Side-chain swaps in a minibinder against phosphoribosylglycinamide formyltransferase

A methionine flanked by glutamates marks this site on the target, a bacterial phosphoribosylglycinamide formyltransferase. The binder is a 67-residue helical miniprotein. All structures and binding outcomes here are computed predictions, and none has been measured.

Target sequence: MDPLEPLRAICLALPEVEERLSHGEPAWFVRGRRTFVMYADHHHDDRVACWCAAPPGAQGEMVAAEPDRFFRPPYVGHRGWLGVYLDVPVDWAEVRAVVREAYRTVAPKSLVARLEG

Starting binder: GPLEEAIREVPEVFREAARMIREFRRESGGGASRKEARQNASLIRLYLTVLLRRVLREFRRKVRAQQ

The binder's second helix lies across that methionine, target M62, and reaches from target P55 and E101 at one end to E66 and D91 at the other. Each design is built on the current lead, initially the starting binder, and compared with it.

1. M20→I. Binder M20, on the first helix, rests against target E61. If you make this swap, predicted binding goes down sharply. I20 finds no steady partner, and binder R57 stops packing against target D91. The shorter, branched side chain may fall short of the target in this pose.

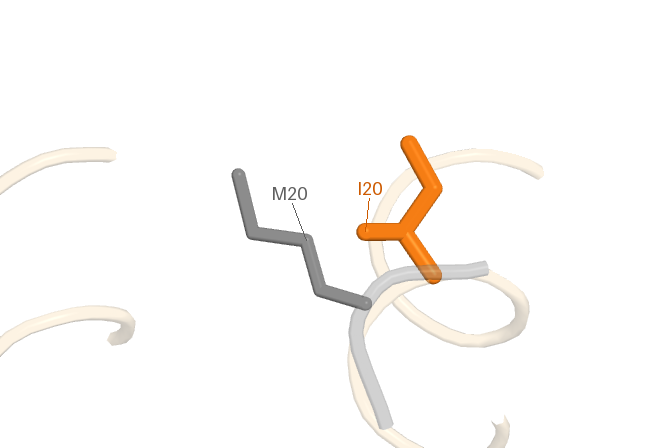
M20→I with the old binder overlaid on the new pose, old side chain gray and new orange; target residues, blue in close-ups, are too distant to appear. Here and below, any dashes link polar atoms that lie close in one sampled model; only those that persist from model to model count as bonds in the text.

2. L46→M + R54→F. Binder L46 sits against target V98 and E101, while R54 salt-bridges target E66 and hydrogen-bonds to the A65 backbone. This variant's predicted engagement fades badly, with no reliable pose to inspect. Phenylalanine cannot make either polar interaction, but the two swaps are not separated here.

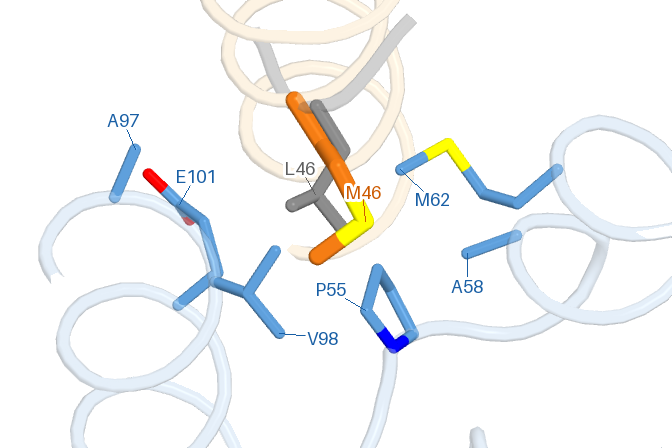
L46→M with target P55, A58, M62, A97, V98 and E101.

3. Y47→L + R54→W. Binder Y47 covers target E61 and M62, and R54 holds target E66 and A65. The modeled complex suggests that this pair loosens binding. L47 keeps only E61, W54 just grazes E66, and binder V50 loses target F70. Poorer coverage of the methionine and the missing salt bridge could each contribute.

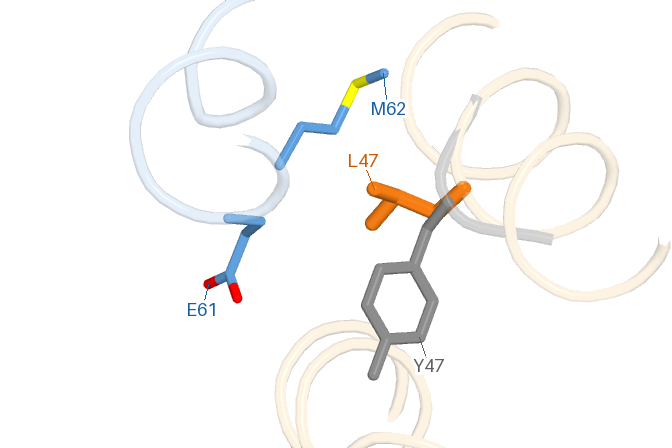
Y47→L with target E61 and M62.

4. L43→K + R45→Q. Binder L43 lies on target G57 and A58. R45 salt-bridges target E101 and also packs against the like-charged R104. Make these swaps and predicted binding drops steeply, leaving no trustworthy pose. Either a charge on a small nonpolar surface or the removal of an ion pair might be responsible.

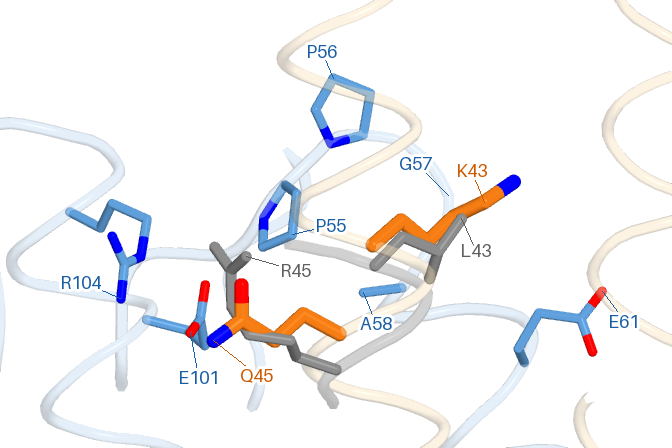
L43→K + R45→Q with target P55, P56, G57, A58, E61, E101 and R104.

5. P11→E. Binder P11, in the first helix, has no steady contact with the target. The variant's engagement likely fades a great deal. E11 makes no steady contact either, yet binder M20, Y47 and R57 lose their packing on target E61, M62 and R69, respectively. Perhaps the proline shapes the helix in a way that positions the binding face.

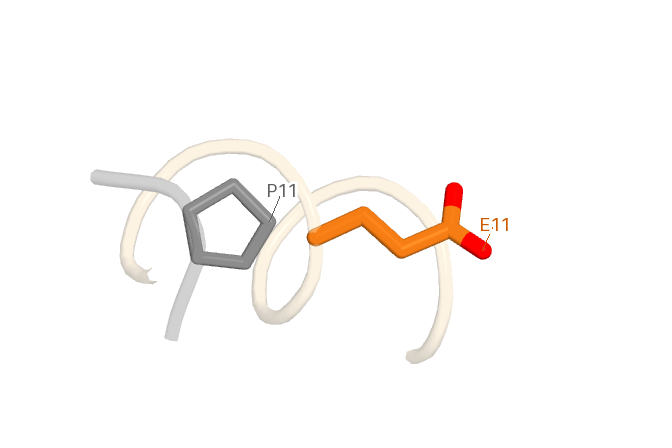
P11→E, with no target residue near enough to draw.

6. L51→E. Binder L51, on the second helix, only brushes target A65. The model suggests that this swap tightens binding, so it becomes the current lead. E51 packs against target E66 despite their matching charges, while binder R54 gives up its hydrogen bond to target A65. The contacts don't readily explain the gain, though neighboring R54 may offset the repulsion.

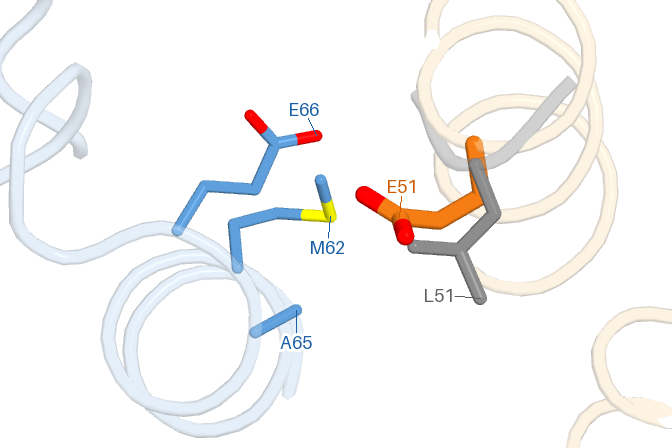
L51→E with target M62, A65 and E66.

7. L43→V. In the current lead, binder L43 touches target A58 and E61. With valine here, predicted binding stays about where it was, and the lead keeps leucine. V43 settles on target P55, G57 and A58, and binder L46 picks up target M62. A smaller hydrophobic residue apparently suits this surface about equally well.

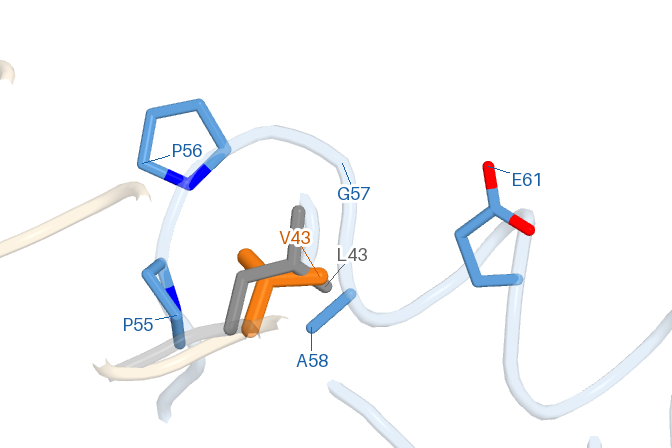
L43→V with target P55, P56, G57, A58 and E61.

8. L43→F + R53→N. Binder L43 meets target A58 and E61, while R53 salt-bridges target D91 and leans on E94. Engagement likely falls a long way. F43 spreads across target P55, G57, A58 and E61, but N53 scarcely reaches its acidic partners, and binder Y47 loses target M62. The lost salt bridge is a plausible cause, as is the ring's bulk shifting the helix.

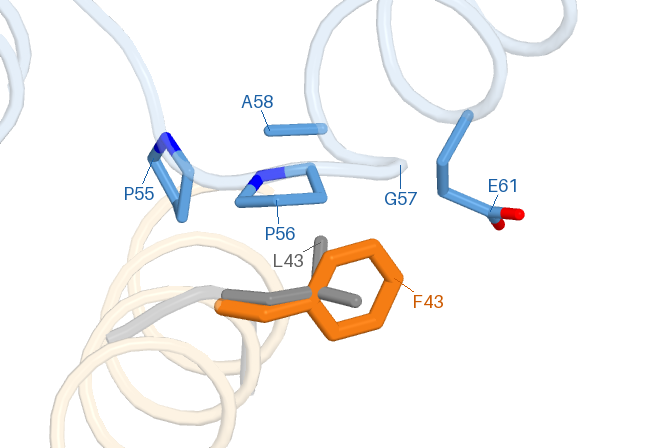
L43→F with target P55, P56, G57, A58 and E61.

9. E12→K + M20→I. Binder E12 has no steady target contact, and M20 lies against target E61. The modeled complex suggests tighter binding, and both swaps join E51 in the current lead. K12 stays off the interface, I20 now holds target E61, and binder L43 regains target G57. Lysine may help by making the binder less negative near an acidic site, but neither swap is isolated. Given design 1, the effect of isoleucine seems to depend on the surrounding sequence.

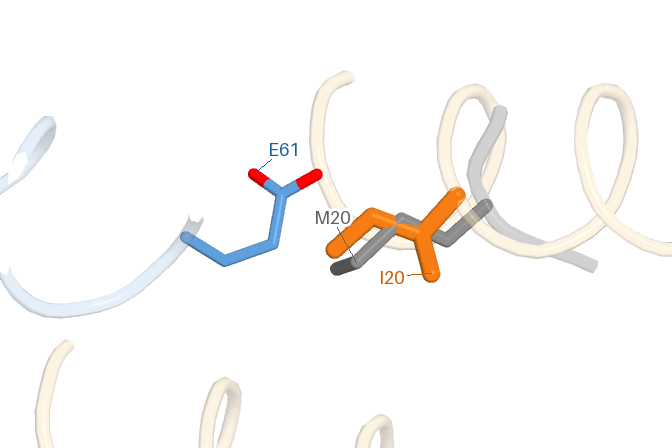
M20→I with target E61.

10. I20→L + R57→L. Binder I20 touches target E61, and R57 salt-bridges target D91 and E94 close to the positive R69. If you make this pair, predicted binding goes down. L20 still meets E61 and L57 still meets D91, but those salt bridges are gone. That seems the simplest explanation, although the shape change at position 20 may matter too.

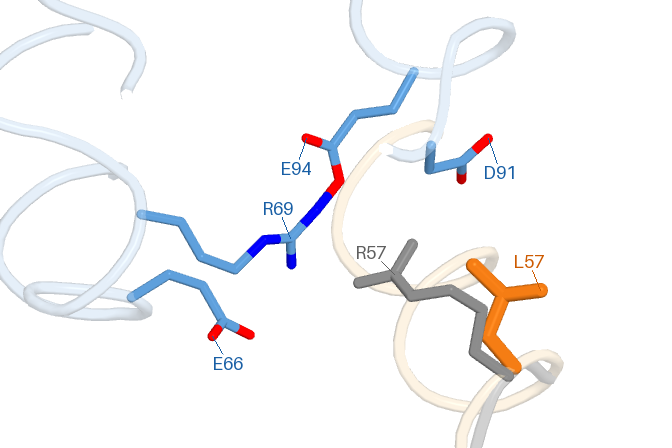
R57→L with target E66, R69, D91 and E94.

11. R54→Y. Binder R54 packs against target E66 and pairs with its charge. The variant's expected engagement weakens markedly. Y54 only skims target E66 and R69, and binder L46 trades target E101 for M62. This single swap suggests that an aromatic ring cannot replace arginine's reach and charge, which fits designs 2 and 3.

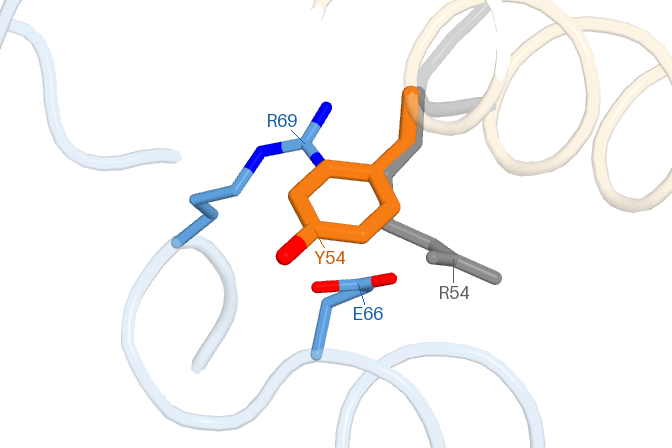
R54→Y with target E66 and R69.

12. I20→V. Binder I20 rests on target E61. The model suggests that valine loosens binding considerably. V20 still touches E61, but binder L43 loses that residue, Y47 moves from target M62 to E61, and E51 stops packing on target E66. In this background, removing one carbon may be enough to reseat the second helix.

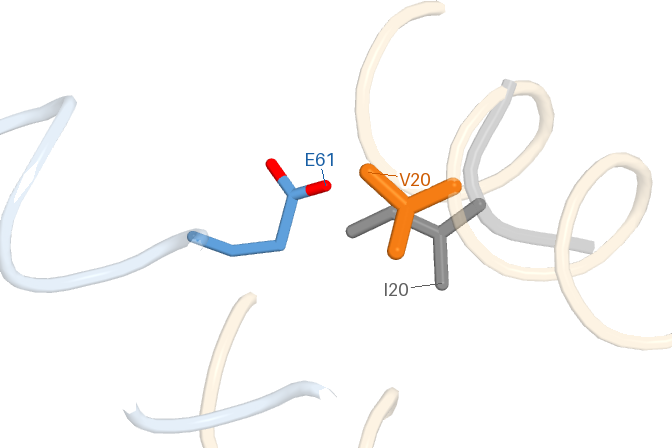
I20→V with target E61.

13. L43→K. Binder L43 now covers target G57, A58 and E61. Put lysine here and predicted binding plunges. K43 keeps G57 and A58 but forms no salt bridge with E61. It probably pays for shielding its charge from water with nothing in return, a cost that may also have affected design 4.

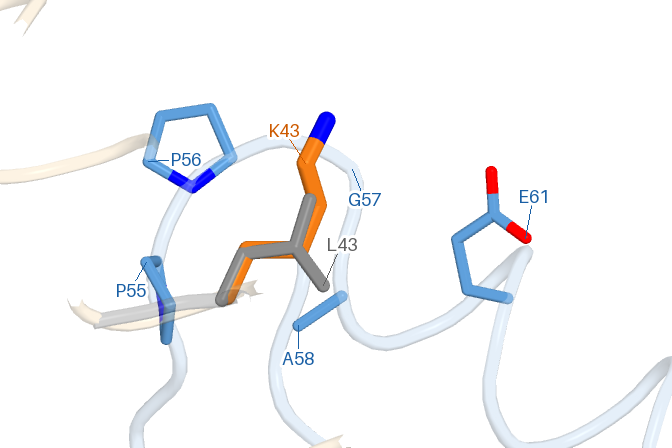
L43→K with target P55, P56, G57, A58 and E61.

14. E51→D. Binder E51 lies against the like-charged target E66. Engagement likely fades severely, and no dependable pose emerges. Since the charge is unchanged, the cause may be aspartate's shorter reach or its weaker tendency to form a helix.

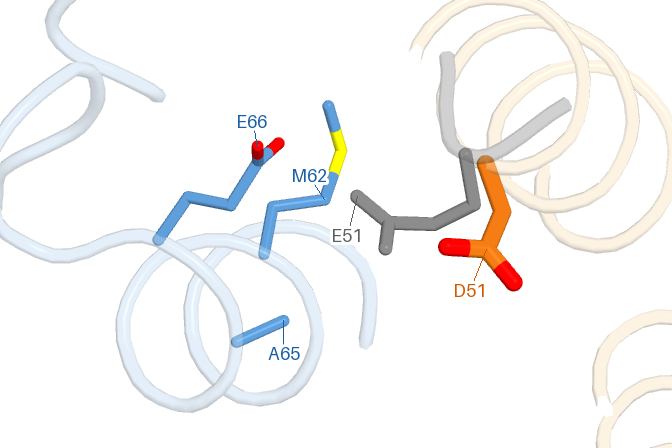
E51→D with target M62, A65 and E66.

15. L43→V + L46→M. Binder L43 covers target G57, A58 and E61, and L46 contacts target V98 and E101. The modeled complex suggests essentially unchanged binding, so the current lead stays. V43 shifts toward target P55, while M46 lies on target A58, M62 and E101. These positions seem to accept alternative hydrophobic packing, which makes R54→F the likelier cause of the drop in design 2.

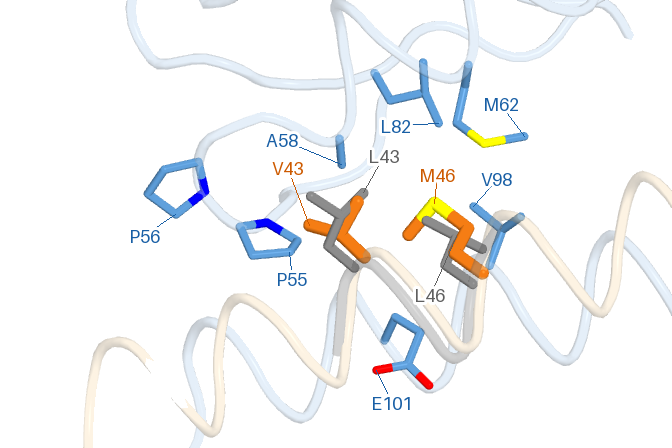
L43→V + L46→M with target P55, P56, A58, M62, L82, V98 and E101.

16. E51→P. Binder E51 sits mid-helix, next to target E66. With this swap, predicted binding goes down heavily, and the complex cannot be placed with confidence. Proline lacks a backbone NH and probably kinks the helix that carries most of the interface.

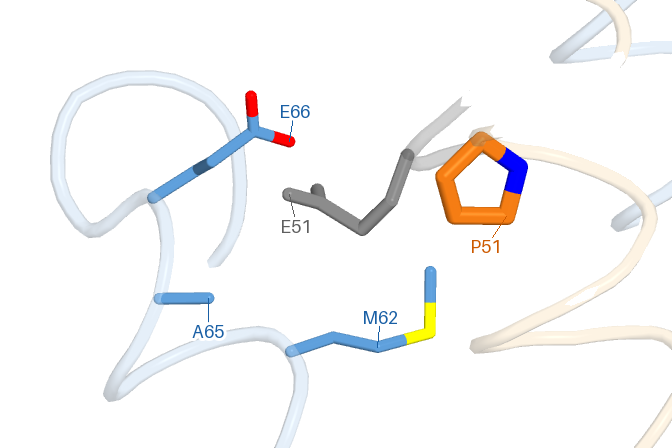
E51→P with target M62, A65 and E66.

17. R54→E. Binder R54 forms a salt bridge with target E66. The variant's engagement likely fades substantially. E54 finds a salt bridge with target R69, but it also faces the negative E66. With binder E51 already there, the new pairing probably cannot make up for the crowding of acids.

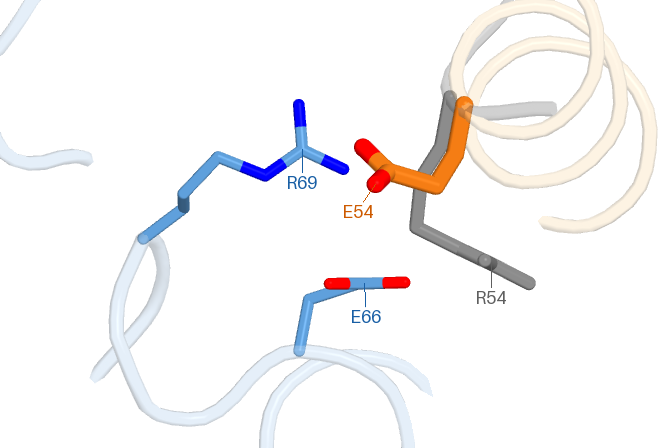
R54→E with target E66 and R69.

The best binder overall is design 9, which carries E12→K + M20→I + L51→E. It has a confidently modeled interface and is predicted to bind far better than the start.

Final binder: GPLEEAIREVPKVFREAARIIREFRRESGGGASRKEARQNASLIRLYLTVELRRVLREFRRKVRAQQ

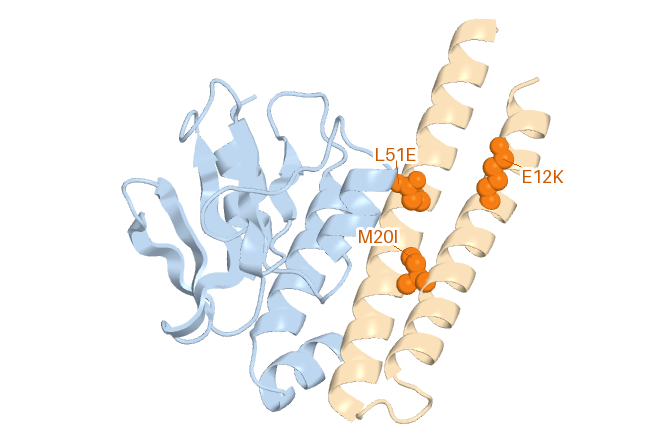
The whole final complex, with the target pale blue, the binder pale orange and side chains that differ from the start as orange spheres.

For this target, the predictions favor a helix with a hydrophobic center and arginines toward both ends. Binder L43, L46, Y47 and V50 cover the patch around target A58, M62, F70 and V98. Position 43 takes leucine or valine, and 46 accepts methionine, at least alongside V43. Arginine at 54, paired with target E66, has the clearest support among the charges. Binder R45 with target E101, R53 with D91, and R57 with D91 and E94 also look worth keeping, though each was changed only together with another residue.

At the edges, the models favor glutamate at binder position 51, proline at 11, and isoleucine at 20 in the company of K12 and E51, with binder R19 salt-bridging target E61. They disfavor lysine at 43, aromatic or acidic residues at 54, aspartate or proline at 51, valine at 20 and glutamate at 11.